# Shaping an antibody against an NFACT domain protein

The target is an NFACT RNA-binding domain-containing protein from a viral metagenome. Its binding site consists mostly of strands and neighboring loops.

Target sequence: MPRIIQKYIDSLKVEIEYHVGQNAKDNIDILHTSRDNDIWFHIDGEASCHVIAKTNDIVTSNKKQLGHIVSQGAVLCKQFSKFKSAKDVPIVYTKVCNVTPTEKVGQVIATNTKIITI

Starting antibody Fv: VH: QVQLQESGPGLVKPSETLSLTCTVSGYSDWDDNFSGWIRQPPGKGLEWIGSIYLGRRTNYNPSLKTRVTISVDTSKNQFSLKLSSVTAADTAVYYCARRDNDFYIVSFGGSTYGLIWGQGTMVTVSS VL: QSALTQPPSASGSPGQSVTISCTGTSSDVGNYNFFSWYQQHPGKAPKLMIYEFRERASGVPDRFSGSKSGNTASLTVSGLQAEDEADYYCSSKISILLWVFGGGTKLTVL

Predicted starting complex, target first:
Amino acid sequence: MPRIIQKYIDSLKVEIEYHVGQNAKDNIDILHTSRDNDIWFHIDGEASCHVIAKTNDIVTSNKKQLGHIVSQGAVLCKQFSKFKSAKDVPIVYTKVCNVTPTEKVGQVIATNTKIITI
Amino acid sequence: QVQLQESGPGLVKPSETLSLTCTVSGYSDWDDNFSGWIRQPPGKGLEWIGSIYLGRRTNYNPSLKTRVTISVDTSKNQFSLKLSSVTAADTAVYYCARRDNDFYIVSFGGSTYGLIWGQGTMVTVSS
Amino acid sequence: QSALTQPPSASGSPGQSVTISCTGTSSDVGNYNFFSWYQQHPGKAPKLMIYEFRERASGVPDRFSGSKSGNTASLTVSGLQAEDEADYYCSSKISILLWVFGGGTKLTVL
Repeated sequence: MPRIIQKYIDSLKVEIEYHVGQNAKDNIDILHTSRDNDIWFHIDGEASCHVIAKTNDIVTSNKKQLGHIVSQGAVLCKQFSKFKSAKDVPIVYTKVCNVTPTEKVGQVIATNTKIITI
Repeated sequence: QVQLQESGPGLVKPSETLSLTCTVSGYSDWDDNFSGWIRQPPGKGLEWIGSIYLGRRTNYNPSLKTRVTISVDTSKNQFSLKLSSVTAADTAVYYCARRDNDFYIVSFGGSTYGLIWGQGTMVTVSS
Repeated sequence: QSALTQPPSASGSPGQSVTISCTGTSSDVGNYNFFSWYQQHPGKAPKLMIYEFRERASGVPDRFSGSKSGNTASLTVSGLQAEDEADYYCSSKISILLWVFGGGTKLTVL
């Protein structure tokens, strides 16, 4: 069962729902239930939970509002990892439409990826 | 379309410093999260020179580490190689490489990314 | 010690199959590292042929295949053609900062 976490983003005046996988099955399941403009997160170079920000229908006015959504997703990705106490953890993110499961069980390929360091 | 282009002198005198720059084009939101250099002496195999991650974490081939510096200038979308005290043994084609943001693979147990390669530039060390 | 060992040469006649081996340690070959095979024609940059031990890169014909058994990866070229004459390198990303390459195999088409 994935974790479902609500985070209030003050710059947007809304709560954003984040899904956090707890195992390999959860990580795939939250992808299957995601929409194209949701945001996917993973720790760069490591085994990691997947995090999905349920933002498909969220409109942002500027890059700062998007940056707050992304920062919070990256914080959650780090928080539920073995790197929760580390400094400068690199988090990969992209829109869900850029994340494609392959024929290999549990594998995804992502395009248009970006990194935020938390 | 992300592209890499090496630039620098094709001829370097022995004992001097080889200096190359790799210019990355094709994105306005460039972030340089991994950059590296590979070389290939004529008729020989590929040799990893070193890399830089997140603009500051470096790893250099132990055989070269005392002579190598790799640095990044994200404001210019560039990264560079300096190899000091060169000899004829440093004659090679030099390739730059970077993380391919369009080829990220997540599997059980880990994640990684592909590389984009430059075209290569020949550097000859000769008097 | 992170070294990938390849035979220095291999050969075959047109239409035959040739297999090139690459042997390392379990940290070089056995993990979910980005293990790959590159083809290099003279004067050209290396071209990615196989990634993740057996996945063909875009545009690579299915006569190129990869496999793994223990600490040995293999590239097989079936239906050998003259254009397959090139140098072939195995490679692994053994840490976030470090890529290693095998010494290369010159494939000759007889």

All structures and binding effects described here are predicted by computation rather than measured. Numbering is sequential along each chain. Antibody residues are marked heavy or light, and unmarked residues belong to the target.

## 1. Heavy 106 and 111

Heavy Val106, in the CDR-H3 loop, rests against target Trp40, His42 and Val108, while heavy Ser111 hydrogen-bonds to target backbone. What happens on mutating heavy valine 106 to histidine and heavy serine 111 to glutamine?

Computed binding goes down sharply, and no reliable pose emerges. Both larger side chains may crowd their sites.

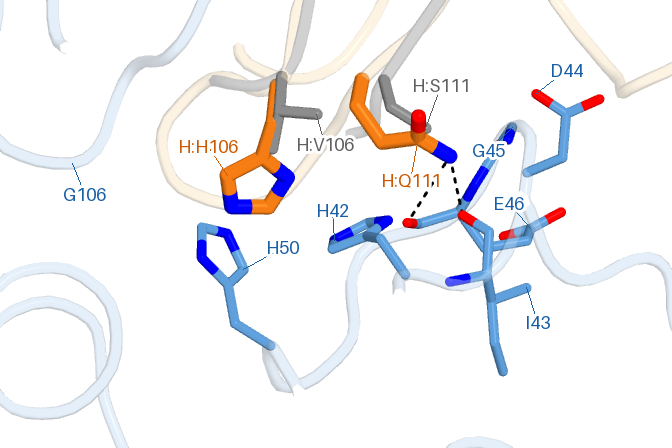
Heavy valine 106 to histidine and serine 111 to glutamine near target His42 and Glu46, with old side chains gray, new ones orange and target residues blue. The close-ups each come from a single predicted structure, whose polar contacts are dashed; the text goes by what most predictions agree on, which may be fewer bonds.

## 2. Heavy 31 and 110

Heavy Asp31 grazes Lys114, and heavy Gly110 brushes Glu46 and Ala47. Does it help to change heavy aspartate 31 to isoleucine and heavy glycine 110 to leucine?

Predicted affinity decreases. The isoleucine finds no lasting contact and the leucine only skims Glu46, so the added hydrophobic surface probably goes unused.

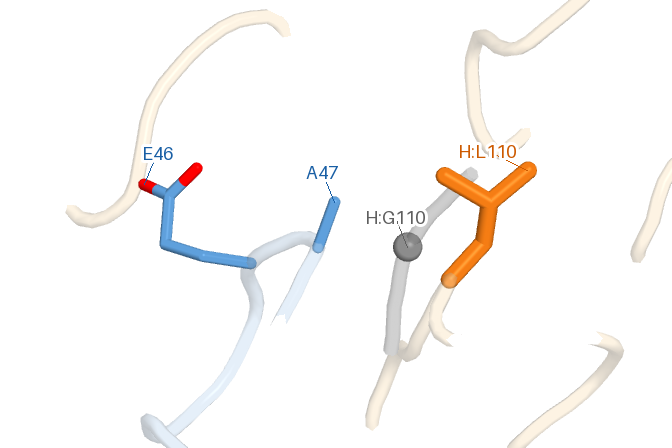
Heavy glycine 110 to leucine beside target Glu46 and Ala47.

## 3. Heavy 54, 102 and 104

Heavy Leu54 brushes Pro90, heavy Asp102 meets Thr111 and Asn112, and heavy Tyr104 lies against Trp40, Val92 and Ala110 while hydrogen-bonding to Asp44. What about heavy leucine 54 to methionine, aspartate 102 to glutamine and tyrosine 104 to lysine?

The predicted effect is strongly negative, with no dependable pose. Losing the well-packed aromatic ring is a likely cause, though not an isolated one.

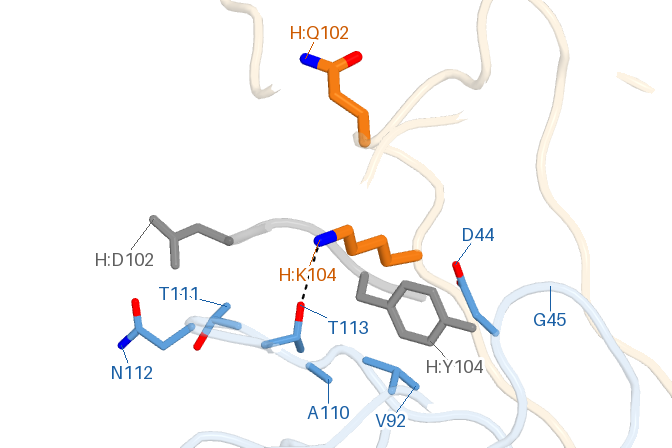
Heavy tyrosine 104 to lysine and aspartate 102 to glutamine near target Asp44, Val92 and Asn112.

## 4. Heavy 29 and 101

Heavy Asp29 grazes Lys63, and heavy Asn101 pairs its backbone with Asn112 and Thr113. How do heavy aspartate 29 to asparagine and asparagine 101 to glycine fare?

Predicted binding is greatly reduced, and the antibody's placement becomes uncertain. Glycine's flexibility may loosen the backbone pairing.

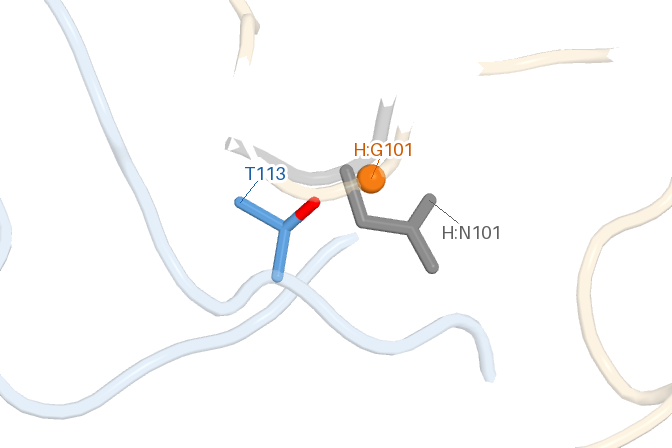
Heavy asparagine 101 to glycine beside target Thr113.

## 5. Heavy 32 and light 96

Heavy Asp32 has no lasting target contact, while light Ile96 leans on Asp44. What follows from heavy aspartate 32 to serine and light isoleucine 96 to leucine?

Computed binding goes up, and this design becomes the current lead. The serine stays free of the target and the leucine still meets Asp44, so the contacts do not explain the gain.

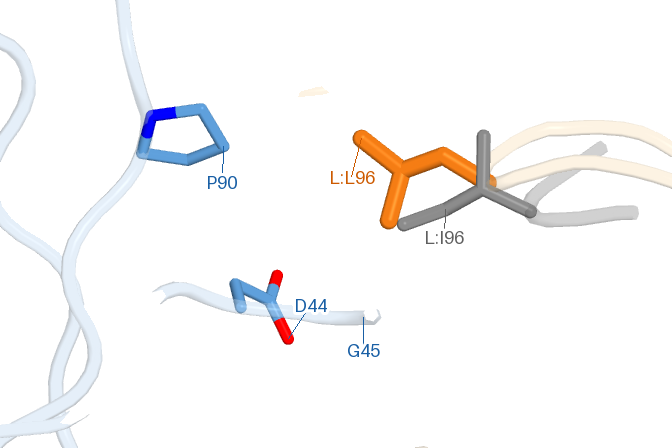
Light isoleucine 96 to leucine near target Asp44 and Pro90.

## 6. Heavy 53 and 113, light 33

Heavy Tyr53 contacts Asp44 and Pro90, heavy Tyr113 grazes Asp44, and light Asn33 has no regular target partner. Can the complex accommodate heavy tyrosine 53 to asparagine, heavy tyrosine 113 to arginine and light asparagine 33 to threonine?

The set is predicted to destabilize it severely, leaving no trustworthy pose. Removing both rings may deprive the loops of support.

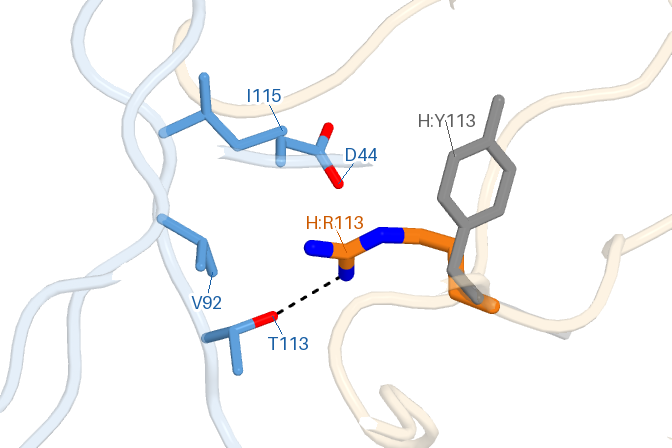
Heavy tyrosine 113 to arginine near target Asp44 and Ile115.

## 7. Heavy 101 and 102

Heavy Asn101 and heavy Asp102 both hydrogen-bond to the backbone of Asn112. What comes of heavy asparagine 101 to threonine and aspartate 102 to asparagine?

Predicted binding is reduced. Both positions keep their bonds, but heavy Ser111 loses a backbone bond to Glu46, hinting at a shift farther along the loop.

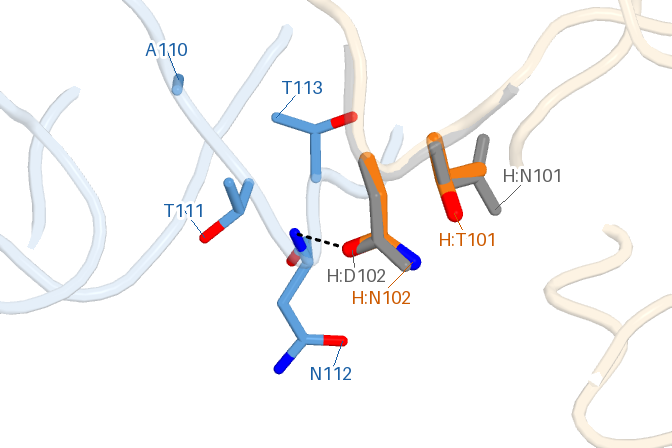
Heavy asparagine 101 to threonine and aspartate 102 to asparagine beside target Asn112 and Thr113.

## 8. Heavy 102, 107 and 109

Heavy Asp102 bonds to Asn112, heavy Ser107 bonds to Gln107, and heavy Gly109 skims Ala47. What if we mutate heavy aspartate 102 to tyrosine, serine 107 to asparagine and glycine 109 to serine?

Predicted affinity decreases steeply, and the pose is unresolved. Each mutation adds bulk, which may distort CDR-H3.

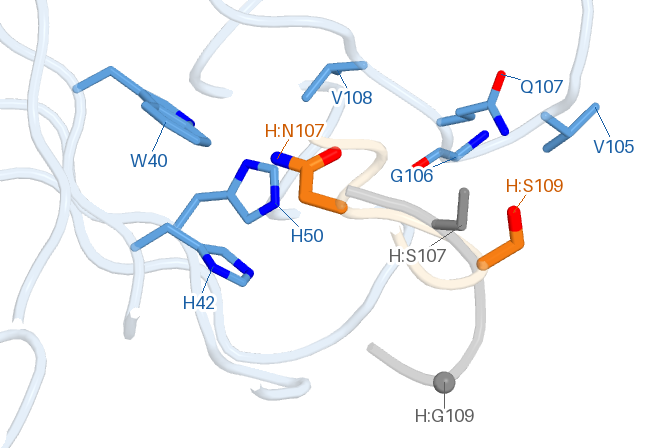
Heavy serine 107 to asparagine and glycine 109 to serine, overlaid on the earlier design's pose near target His42 and Gln107.

## 9. Heavy 31 and 113

Heavy Asp31 and heavy Tyr113 only brush Lys114 and Asp44, respectively. Do heavy aspartate 31 to glutamate and tyrosine 113 to glutamate matter?

Their predicted effect is strongly negative, and no clear pose remains. A new carboxylate near Asp44 may be repelled, or the lost ring may have braced the loop.

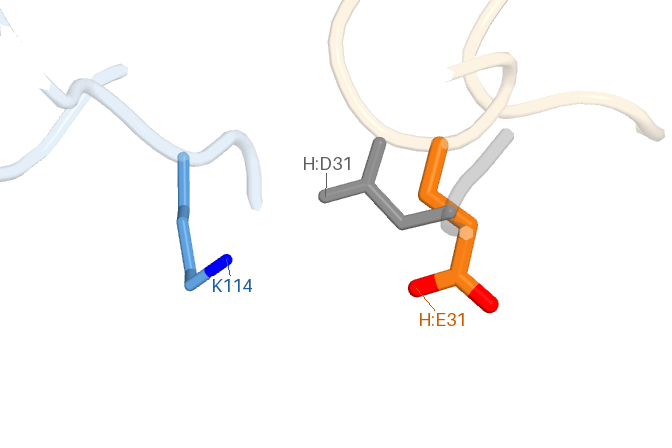
Heavy aspartate 31 to glutamate beside target Lys114.

## 10. Heavy 56 and 106

Heavy Arg56 now grazes Asp88 and Thr117, while heavy Val106 nestles against Trp40, His42 and Val108. What do heavy arginine 56 to glycine and valine 106 to aspartate do?

Computed binding goes down a long way. The pose shifts, the glycine makes no lasting contact, and the aspartate merely skims His50, Gly106 and Gln107. The valine's largely nonpolar site probably disfavors charge.

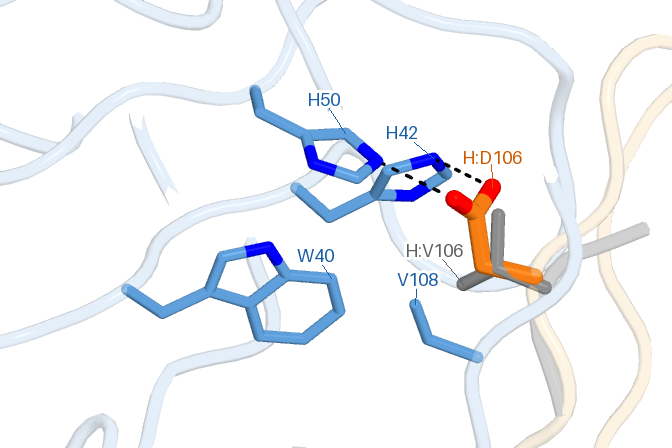
Heavy valine 106 to aspartate near target Trp40, His42 and Val108.

## 11. Heavy 33 and 34

In CDR-H1, heavy Asn33 rests on Ile115, and heavy Phe34 lacks a consistent target contact. How does the design respond to heavy asparagine 33 to aspartate and phenylalanine 34 to isoleucine?

Predicted binding is improved, and both mutations join the current lead. The aspartate leaves Ile115, which the isoleucine just reaches. Heavy Ser32 settles against Lys114 and Ile115, heavy Arg57 trades its bond to Asp88 for one to Thr117, and heavy Tyr53 releases Asp44 and Pro90. The benefit may therefore come from rearranged neighbors.

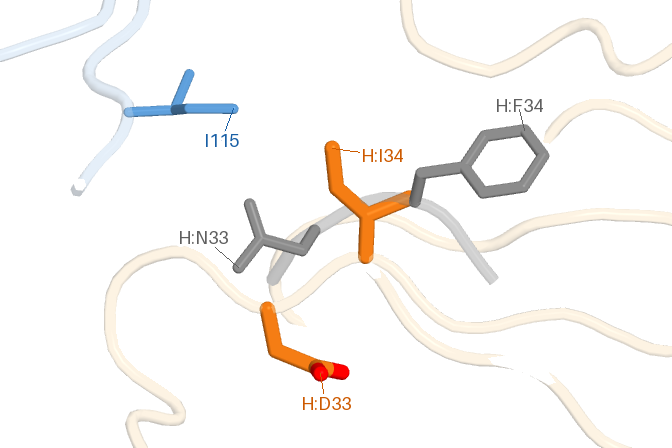
Heavy asparagine 33 to aspartate and phenylalanine 34 to isoleucine beside target Ile115.

## 12. Heavy 29 and 113, light 54

Heavy Asp29 now forms a salt bridge with Lys114, heavy Tyr113 grazes Asp44, and light Arg54 sits near the similarly charged Lys104. What results from heavy aspartate 29 to glutamate, heavy tyrosine 113 to phenylalanine and light arginine 54 to tyrosine?

Predicted affinity decreases greatly. The salt bridge disappears, the phenylalanine loses touch with the target, and hydrogen bonds reshuffle elsewhere. These costs apparently outweigh any relief from charge repulsion.

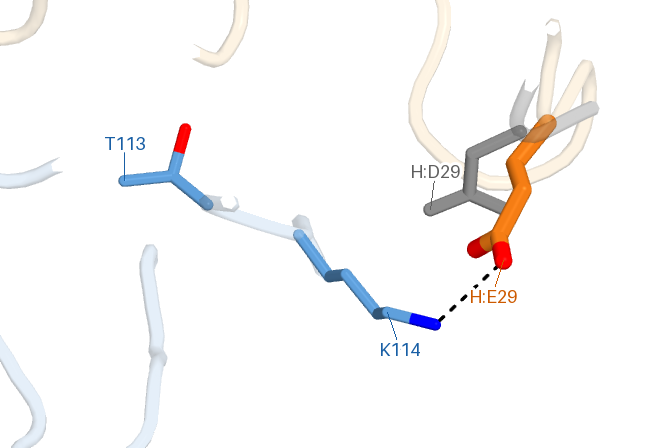
Heavy aspartate 29 to glutamate near target Thr113 and Lys114.

## 13. Heavy 101 and 105, light 55

Heavy Asn101 pairs with target backbone, heavy Ile105 touches Gln107 and Ile109, and light Glu55 forms a salt bridge with Lys104. What about heavy asparagine 101 to threonine, heavy isoleucine 105 to valine and light glutamate 55 to aspartate?

The combination is predicted to stabilize the complex and becomes the current lead. The threonine preserves the pairing, the valine retains Gln107, and the aspartate keeps the bridge while adding a hydrogen bond to Gln107. That bond may contribute, but no mutation is tested alone.

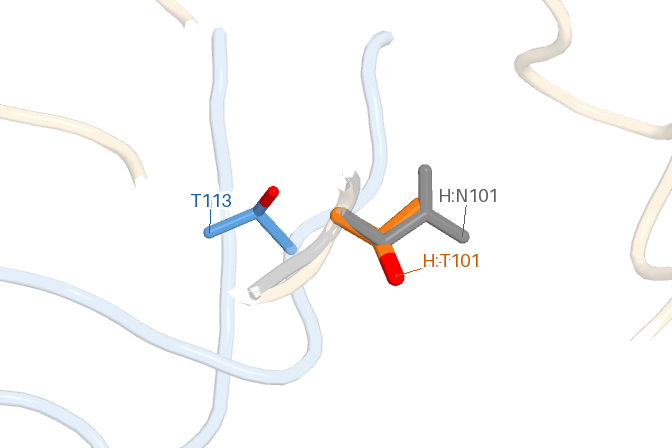
Heavy asparagine 101 to threonine beside target Thr113.

## 14. Heavy 101 and 108, light 93

Heavy Thr101 pairs with target backbone, heavy Phe108 covers Ala24, Val105 and Gly106, and light Lys93 forms a salt bridge with Asp44. How do heavy threonine 101 to arginine, heavy phenylalanine 108 to leucine and light lysine 93 to tyrosine compare?

The predicted effect is negative. The pairing survives, but the leucine reaches only Gly106, and the tyrosine replaces the bridge with a hydrogen bond and contact with Gly45. Either trade could be responsible.

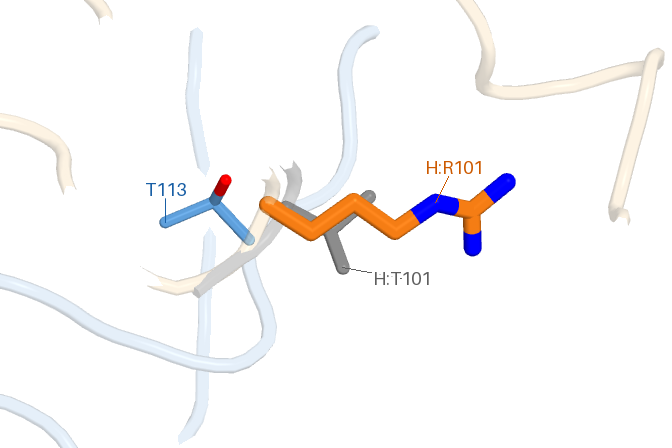
Heavy threonine 101 to arginine beside target Thr113.

## 15. Heavy 99, 102 and 108

Heavy Arg99 bonds to Thr113 and lies on Ile115, heavy Asp102 meets Thr111 and Asn112, and heavy Phe108 covers the Ala24 patch. What happens with heavy arginine 99 to proline, aspartate 102 to asparagine and phenylalanine 108 to leucine?

Computed binding goes down sharply. The proline holds no target contact, the asparagine keeps only Asn112, and the leucine only Gly106. The latter two appeared in milder losses, suggesting that proline adds to the damage.

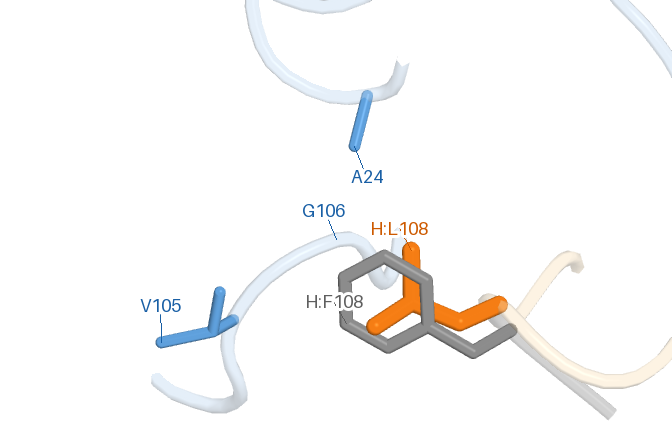
Heavy phenylalanine 108 to leucine near target Ala24, Val105 and Gly106.

## 16. Heavy 103, light 32 and 34

Heavy Phe103 lies against Ile109, while light Tyr32 and light Phe34 make no lasting target contact. What is the effect of heavy phenylalanine 103 to aspartate, light tyrosine 32 to asparagine and light phenylalanine 34 to leucine?

Predicted binding is much reduced. The leucine gains Gly45, but the aspartate abandons Ile109 and light Asp55 loses its Gln107 bond. A carboxylate is probably a poor substitute for hydrophobic packing.

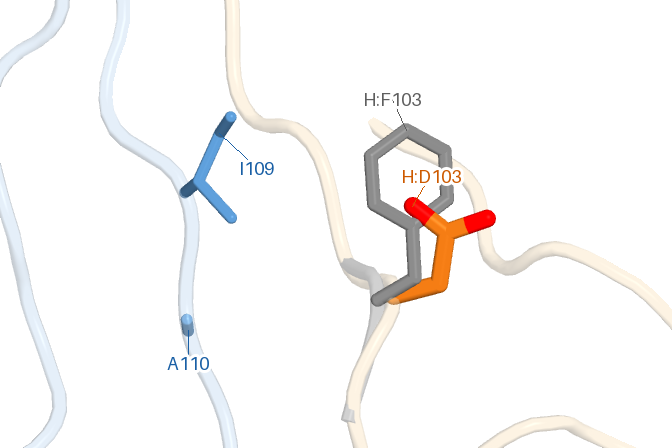
Heavy phenylalanine 103 to aspartate near target Ile109 and Ala110.

## 17. Heavy 103 and light 34

The current lead still has heavy Phe103 on Ile109 and light Phe34 free of the target. What about heavy phenylalanine 103 to asparagine with light phenylalanine 34 to tyrosine?

Predicted affinity decreases. The asparagine only skims Ala110, and the tyrosine finds no target partner. Uncovering Ile109 is again the likely cost.

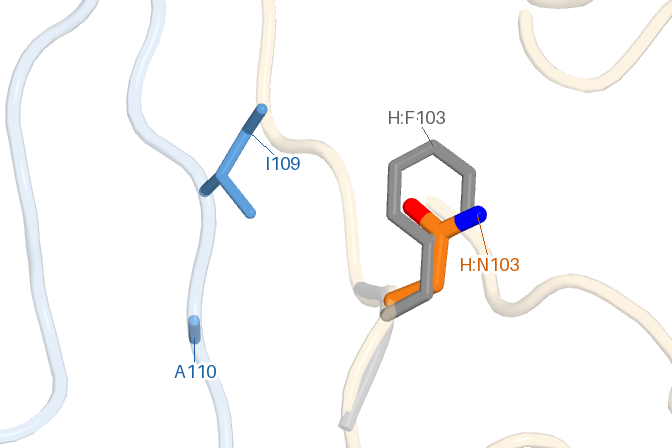
Heavy phenylalanine 103 to asparagine near target Ile109 and Ala110.

## What the predictions favor

Design 13 is the best overall, with a confidently modelled interface and predicted binding greatly improved over the start. It carries heavy Ser32, Asp33, Ile34, Thr101 and Val105, plus light Asp55 and Leu96.

Final sequence: VH: QVQLQESGPGLVKPSETLSLTCTVSGYSDWDSDISGWIRQPPGKGLEWIGSIYLGRRTNYNPSLKTRVTISVDTSKNQFSLKLSSVTAADTAVYYCARRDTDFYVVSFGGSTYGLIWGQGTMVTVSS VL: QSALTQPPSASGSPGQSVTISCTGTSSDVGNYNFFSWYQQHPGKAPKLMIYEFRDRASGVPDRFSGSKSGNTASLTVSGLQAEDEADYYCSSKISLLLWVFGGGTKLTVL

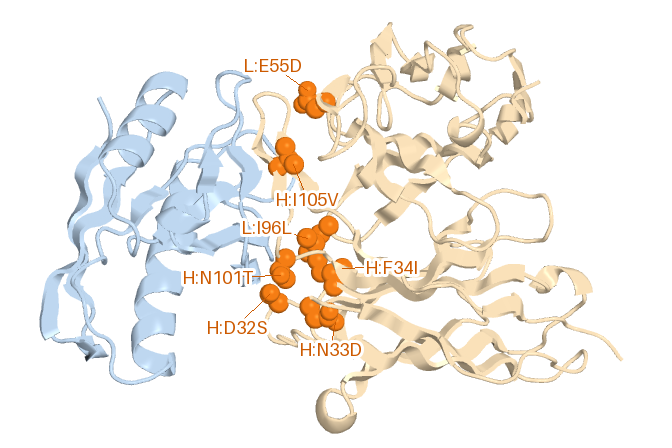
The final complex, with the target pale blue, the antibody pale orange and side chains that differ from the start as orange spheres.

CDR-H3 carries most of the modelled interface, pairing its backbone with target Val108, Ala110, Asn112 and Thr113. The predictions favor aromatic rings at heavy 103, 104 and 108, a compact nonpolar residue at heavy 106, arginine at heavy 99, and small hydrogen-bonding residues at heavy 107 and 111. Around this core they favor complementary charges: heavy Asp29 for Lys114, light Asp55 for Lys104, and light Lys93 for Asp44.

Because the mutations come in groups, each preference is an inference. The predictions argue against putting charge on the hydrophobic contacts, adding bulk at heavy 109 to 111, placing proline at heavy 99 or glycine at heavy 101, and replacing heavy Tyr113, however slight its contact looks.